The starting design is a helical minibinder of 93 residues. Its target comes from a DSP-PTPase phosphatase fused to an NAD+ kinase domain-containing protein, from unclassified Acidobacteriota.

Target sequence: MRMRASIAALLAIAGLDVVATAQQITKEPIPGIVNFARLETTVACGGSIKPEAIPELKQRGFKAIFDLQLPDERTANIDGEAAAAKAAGINFIHVPFTPTSPDTSSVDKFLSEIRKPANEPAFIHCGGGNRAAGFWFIKRVVVDKWDSDRALKEAEGLGLATAPDAPMRKFVLEYVEKHKQAG

Starting binder: SEALEDVMAYLLRRYPDDFQEYFQRNDDSFEEVLERARDIAKEEAAGYDEEERVDYALNYLADVYGLDPRRDRVDSLMRDDRLRSLMRALIRS

The two are predicted to dock like this:
């Protein structure tokens, strides 16, 4: 007499409950990319990138790069990044942004470009990944019409700072409150 | 741990206007942000020279705390030899 058949039936029931809700965020070190975090096949966020890492993004299937860095950031190389993206056949969209002097025209350009199927999957990056995750939060609420709490939890997993008064977190919460009705 | 506390103490003493508010009001501990900066430099920037790894760690801190990269403050932080020495010790730990 062996009890192994009863254990298999219980495991099958438990598996159904787990499948219902989770989108997986994976964090994998990639040389030349700071703080890389990928949401399945939809998007990845990160910080500073060296142009030499862009062929790896191509091999991983990324169609677009959104660079949020200001041109005079210490780790920014906008021209080198754009040239490497062009060489790899990846769309390059520069949308410079900082939460302490916000340029909402960069948010508008991001929202316009991120909607395009030709730009999916996208890699969105800044200096440390925090601003990139904030832009994705805005997209989820304004474009995808997600509940803010759900979108915020996802963005935190992608690298958005969790501190209540962190500048990017504060900016994006205020932004979506003002712009939820745009769609 | 001692290296991490040395960096925290230095940042709060030398750059209080940039970090004091976050240390006092953050749900994330300042310690957790510094641990993430260390891990970025040790693991994600592995294979680069040590000064470049320090640059990645400091850039992460500036980004998380919303320091305007166009201000002289960020340039001063990135070129602060004492801070860079403390960050090297943290990365080596």
């Amino acid at each position: 007499m062996r009890m192994r058949a009863s254990i298999a039936a219980l495991l099958a029931i438990a598996g159904l409950d787990v499948v219902a809700t989770a989108q997986q965020i994976t964090k994998e070190p990639i040389p030349g990319i700071v703080n890389f975090a990928r949401l399945e096949t939809t998007v990845a966020c990160g910080g500073s990138i060296k142009p030499e890492a862009i062929p790896e993004l191509k091999q991983r299937g990324f169609k677009a790069i959104f660079d949020l860095q200001l041109p005079d950031e210490r780790t920014a190389n906008i021209d080198g990044e754009a040239a490497a993206a062009k060489a790899a056949g990846i769309n390059f969209i520069h949308v410079p942004f900082t939460p302490t002097s916000p340029d909402t025209s960069s948010v508008d350009k991001f929202l316009s470009e991120i909607r395009k199927p030709a730009n999916e999957p996208a890699f969105i990056h800044c200096g440390g990944g925090n601003r990139a995750a904030g832009f994705w939060f805005i997209k989820r609420v304004v474009v995808d019409k997600w509940d803010s709490d759900r979108a915020l939890k996802e963005a935190e997993g992608l690298g958005l700072a969790t501190a209540p008064d962190a500048p990017m977190r504060k900016f994006v919460l205020e932004y979506v409150e003002k712009h939820k009705q745009a769609g | 741990s001692e290296a991490l506390e040395d960096v925290m103490a230095y940042l709060l003493r030398r750059y209080p206007d940039d970090f004091q508010e976050y240390f006092q009001r953050n749900d994330d501990s300042f310690e957790e942000v510094l641990e993430r900066a260390r891990d970025i430099a040790k693991e994600e920037a592995a294979g680069y020279d040590e000064e470049e790894r320090v640059d990645y760690a400091l850039n992460y801190l500036a980004d998380v705390y919303g320091l305007d990269p166009r201000r002289d403050r960020v340039d001063s932080l990135m070129r602060d030899d004492r801070l860079r020495s403390l960050m090297r010790a943290l990365i080596r730990s």

Every structure and binding effect here is computed, not measured.

The binder's fourth helix lies across the target's Gly127 and Gly128, with binder Asp63 forming a salt bridge to target Arg131. The third helix meets target Val34 and Asn35, and the fifth reaches target Arg74. Below, residues belong to the binder unless marked as the target's.

## Position 68

Problem: Loop residue Asp68 grazes target Leu70 and Thr100. Which binds more strongly, the starting design or a variant with methionine in place of Asp68?

Solution: The variant is predicted to be stronger and becomes the parent, the design that later mutations build on. Met68 rests against target Glu73, and Gly66 gains a backbone hydrogen bond to target Thr100. Removing a negative charge near a glutamate may help.

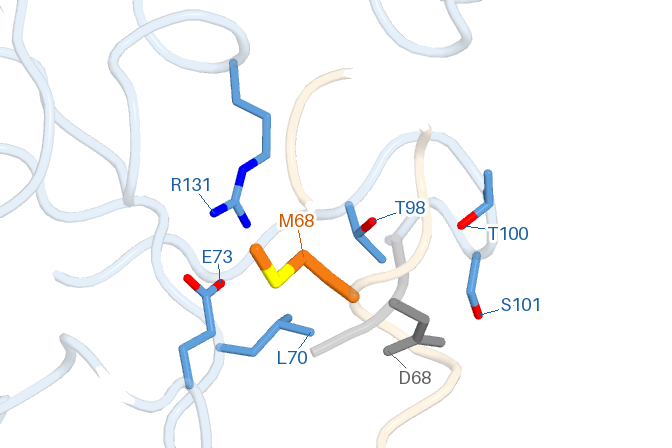
Methionine (orange) in place of Asp68 (gray), with target residues in blue, including Leu70, Glu73 and Thr100. In every panel, a dashed line is a polar contact in that particular model; the description keeps to bonds found in a majority of the models.

## Positions 43 and 66

Problem: Glu43 brushes target Pro29, and Gly66 bonds to target Thr100. How does binding compare with aspartate in place of Glu43 and methionine in place of Gly66?

Solution: Predicted binding is weaker, so the parent stays. Asp43 remains peripheral, while Met66 lies along target Thr98, Pro99 and Thr100 without the backbone bond. The loop may need glycine's flexibility, though neither mutation is isolated.

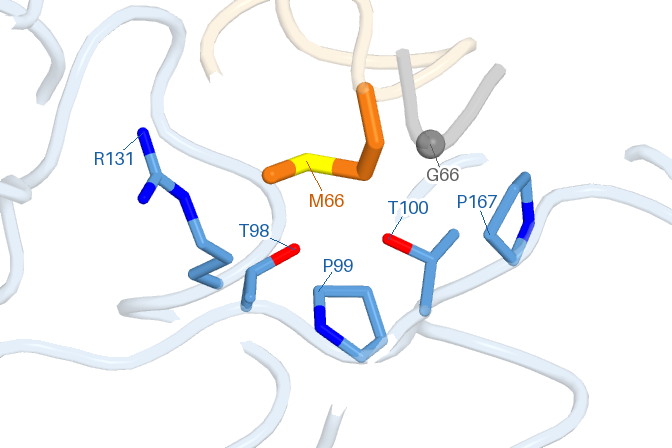
Methionine in place of Gly66, near target Thr98, Pro99 and Thr100.

## Positions 60 and 68

Problem: Tyr60 contacts target Gly128, and Met68 contacts target Glu73. Would binding be better or worse with phenylalanine in place of Tyr60 and lysine in place of Met68?

Solution: Far worse, by prediction, and both are dropped. The variant cannot be placed reliably, so contacts offer no explanation. The lost hydroxyl, the added charge or both could be responsible.

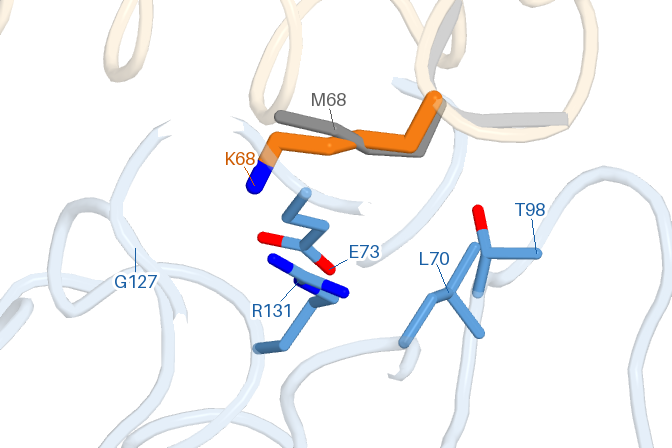
Lysine in place of Met68, overlaid on the parent's pose near target Leu70, Glu73 and Arg131.

## Position 68 again

Problem: With glycine in place of Met68, which leans on target Glu73, would the complex be more or less stable?

Solution: More stable, as modelled, and this variant becomes the parent. Gly68 scarcely reaches target Glu73, but Asp63 settles against target Gly127 and Gly128, and Val74 meets target Arg74. Methionine's bulk seems unnecessary; an uncharged, flexible loop may let its neighbours seat better.

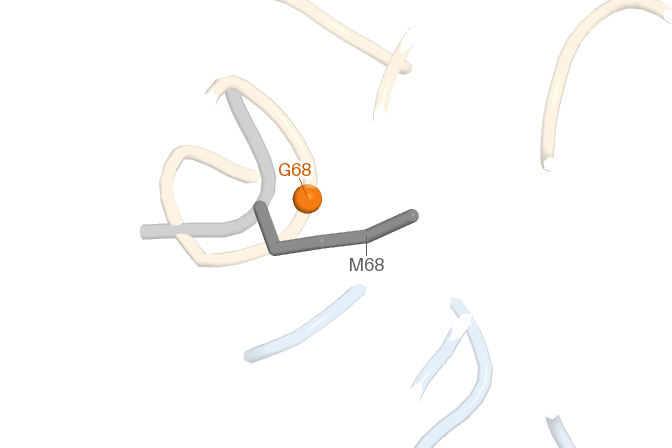
Glycine in place of Met68, with the earlier binder overlaid on the new pose.

## Positions 29 and 44

Problem: In the third helix, Ser29 touches target Ala163, and Glu44 hydrogen-bonds to the backbone of target Asn35. Which binds more strongly, the parent or a variant with glycine in place of Ser29 and tyrosine in place of Glu44?

Solution: The variant appears stronger in the prediction, and both mutations are kept. Gly29 largely releases its contact, Tyr44 lies against target Lys27, and Gly66 regains its bond to target Thr100. An aromatic ring may suit lysine's long side chain, but either mutation could deserve the credit.

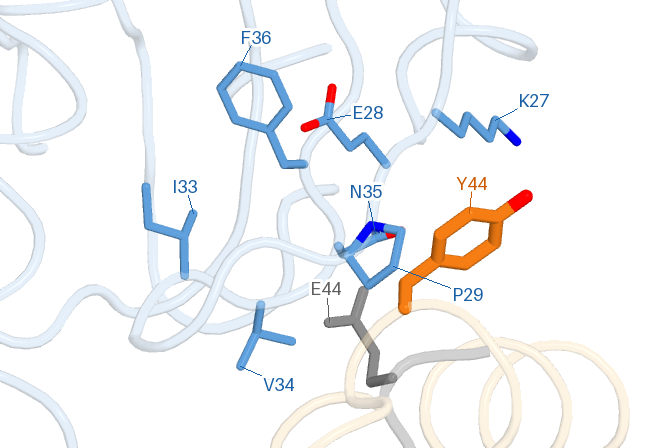
Tyrosine in place of Glu44, near target Lys27, Pro29 and Asn35.

## Position 75

Problem: Asp75, in the fifth helix, forms a salt bridge with target Arg74. How does a variant with tyrosine in place of Asp75 bind?

Solution: It is expected to bind more weakly than the parent and is set aside. Tyr75 finds no lasting partner, so losing the charge pair is the likely cost.

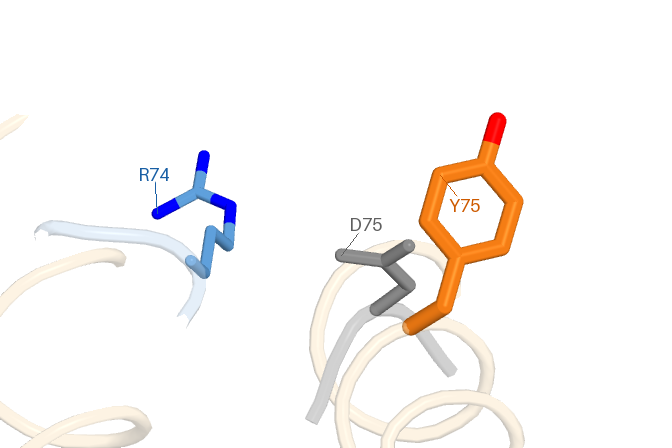
Tyrosine in place of Asp75, with target Arg74.

## Position 40

Problem: Ile40, in the third helix, sits against target Asn35. Would binding be better or worse with asparagine in place of Ile40?

Solution: Worse, the prediction suggests, and isoleucine stays. Asn40 still touches target Asn35, but a polar amide probably covers this patch less well than a branched hydrocarbon.

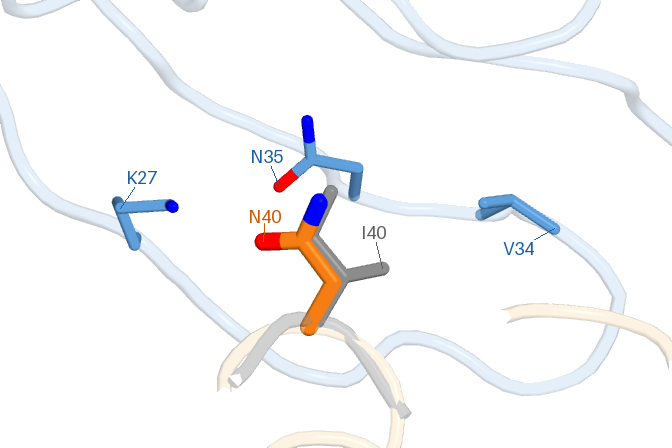
Asparagine in place of Ile40, near target Lys27, Val34 and Asn35.

## Position 32

Problem: Glu32 hydrogen-bonds to target Thr162. With alanine in place of Glu32, would the complex be more or less stable?

Solution: About equally stable, as computed, and the parent stands. Ala32 makes no persistent contact, which suggests that the hydrogen bond contributes little.

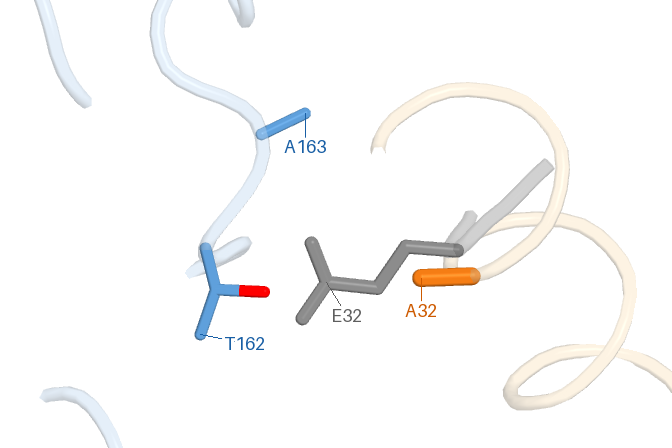
Alanine in place of Glu32, with target Thr162 and Ala163.

## Positions 26 and 56

Problem: Loop residue Asn26 skims target Pro164 and Asp165, while Tyr56 in the fourth helix meets target Val34. How does a variant with serine in place of Asn26 and valine in place of Tyr56 rank against the parent?

Solution: It is predicted to bind far more strongly and becomes the parent. Ser26 nestles against target Pro164, Val56 keeps the contact with target Val34, and Arg71 now leans on target Arg74. Smaller side chains may allow a closer fit, though their separate contributions are unknown.

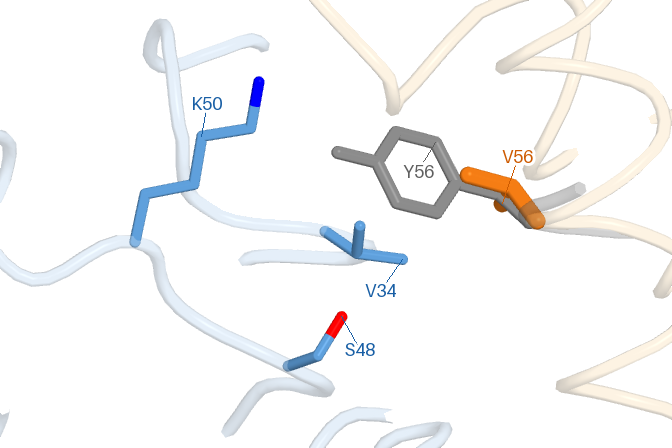
Valine in place of Tyr56, near target Val34, Ser48 and Lys50.

## Positions 46 and 65

Problem: Ala46 touches target Pro29 and Pro31 and shares a backbone hydrogen bond with target Gly32. Tyr65 grazes target Thr100 and Pro167. How does binding compare with valine in place of Ala46 and leucine in place of Tyr65?

Solution: Modelled binding is weaker, and neither is kept. Val46 preserves alanine's contacts, and Leu65 only brushes target Pro167. Asp63 loses its close fit against target Gly127 and Gly128, so the cost may be indirect.

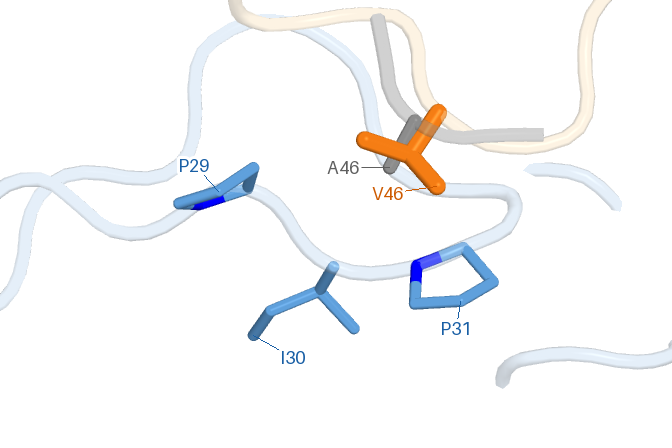
Valine in place of Ala46, beside target Pro29, Ile30 and Pro31.

## Positions 22 and 69

Problem: Tyr22 rests on target Pro167, and Pro69 on target Leu70 and Thr98. Would binding be better or worse with lysine in place of Tyr22 and methionine in place of Pro69?

Solution: Worse, by prediction, so the parent remains. Neither new residue holds a contact, and Gly66 loses its bond to target Thr100. Both rings plausibly supply useful packing, but the paired change cannot separate them.

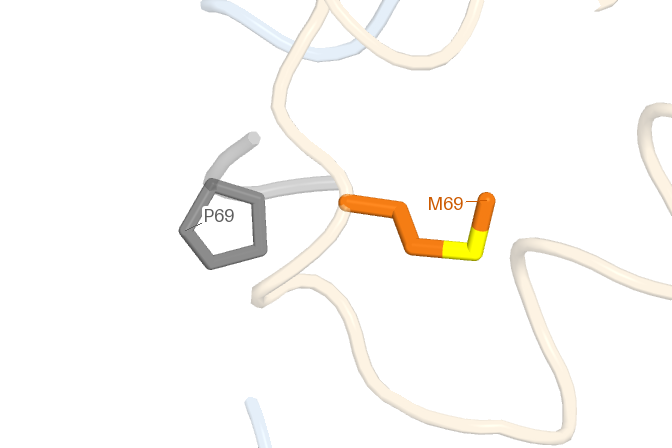
Methionine in place of Pro69, with the parent overlaid on the variant's pose.

## Position 67

Problem: Loop residue Leu67 has no regular contact with the target. With glycine in place of Leu67, would the complex be more or less stable?

Solution: Less stable, as modelled, and leucine stays. Gly67 skims target Thr98 and Thr100, while Tyr22, Gly66 and Arg71 lose contacts, the last gaining one with target Asp72. Leucine may brace the loop from within the binder.

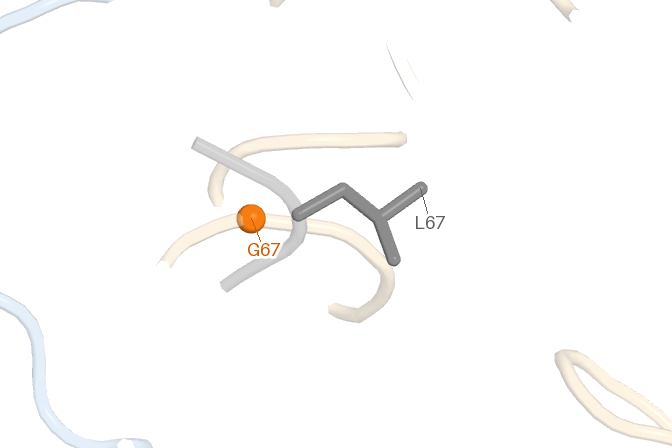
Glycine in place of Leu67 in the binder.

## Position 40 again

Problem: Ile40 still meets target Asn35, in a parent that now carries Ser26 and Val56. Which binds more strongly, this parent or a variant with asparagine in place of Ile40?

Solution: The parent, by a large predicted margin, and it is retained. Asn40 again touches target Asn35, so a nonpolar side chain seems to matter. The contacts do not explain why the penalty is larger now.

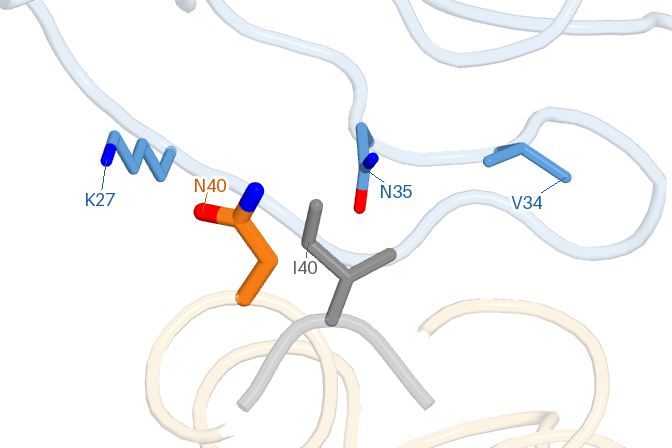
Asparagine in place of Ile40, beside target Lys27, Val34 and Asn35.

## Positions 32 and 44

Problem: Glu32 bonds to target Thr162. Tyr44 spans target Lys27, Glu28 and Pro29 and pairs its backbone with that of target Asn35. How does a variant with isoleucine in place of Glu32 and asparagine in place of Tyr44 bind?

Solution: Much as the parent does, by prediction, so the parent stays. Ile32 makes only glancing contact. Asn44 keeps the backbone pairing, touches target Asn35 and hydrogen-bonds to the backbone of target Phe36, perhaps offsetting the lost ring.

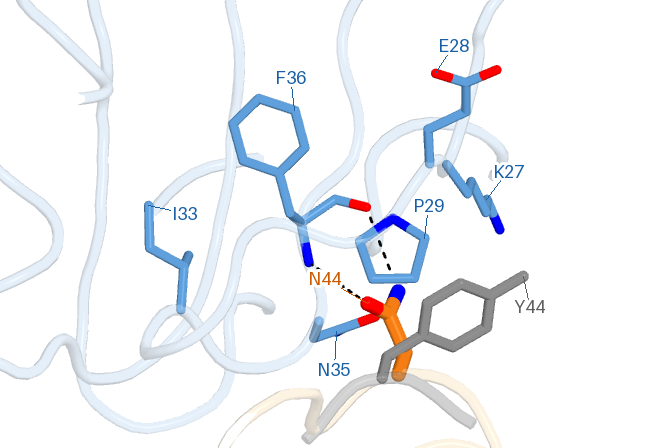
Asparagine in place of Tyr44, near target Lys27, Asn35 and Phe36.

## Position 63

Problem: Asp63 fits against target Gly127 and Gly128, bonds to the latter's backbone and pairs with target Arg131, but also lies near the like-charged target Glu73. Would binding be better or worse with histidine in place of Asp63?

Solution: Predicted binding is far worse, and aspartate stays. No dependable pose emerges. A small anion probably suits this glycine-rich loop and its arginine, whereas histidine is bulkier and mostly neutral.

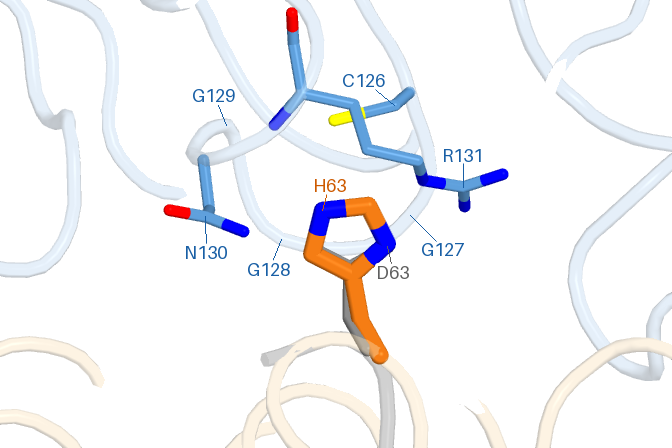
Histidine in place of Asp63, overlaid on the parent's pose beside target Cys126 through Arg131.

## Position 64

Problem: Val64, in the fourth helix, touches target Asn130 and Ala161. With isoleucine in place of Val64, would the complex be more or less stable?

Solution: Less stable, as computed, and valine stays. Ile64 keeps target Asn130 but loses target Ala161, suggesting that even one extra carbon spoils the fit.

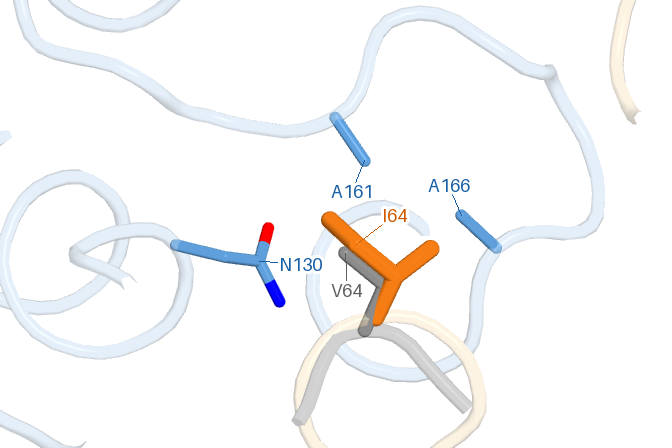
Isoleucine in place of Val64, near target Asn130, Ala161 and Ala166.

## What the target wants

The best design carries serine in place of Asn26, glycine in place of Ser29, tyrosine in place of Glu44, valine in place of Tyr56 and glycine in place of Asp68. It is predicted to bind far better than the start, with a confidently modelled interface.

Final binder: SEALEDVMAYLLRRYPDDFQEYFQRSDDGFEEVLERARDIAKEYAAGYDEEERVDVALNYLADVYGLGPRRDRVDSLMRDDRLRSLMRALIRS

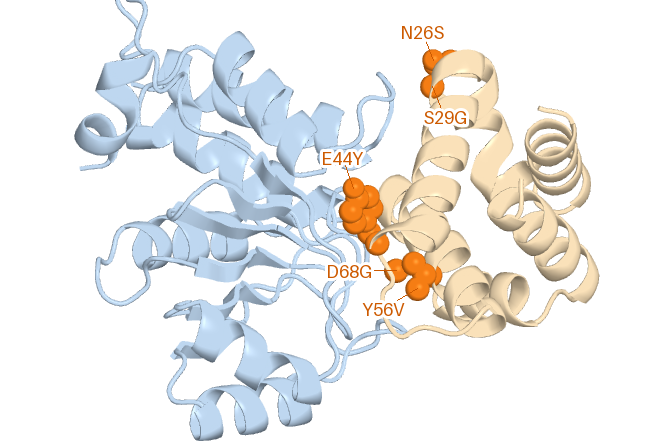
The final complex, with the target pale blue, the binder pale orange and the mutated side chains as orange spheres.

The predictions favor aspartates at binder positions 63 and 75, facing target Arg131 and Arg74, and well-fitted nonpolar side chains at 40 and 64. In the loop after the fourth helix, they favor leucine at 67 and glycine at 68. Evidence from paired mutations also supports small residues at 26 and 56, and keeping Tyr22, Tyr60, Gly66 and Pro69. Position 32 appears tolerant, and 44 seems to accept either tyrosine's packing or asparagine's hydrogen bonding.

The predictions argue against replacing either aspartate with a bulky ring, putting a polar amide at 40, enlarging Val64, or stripping away Leu67 merely because it lacks a target contact.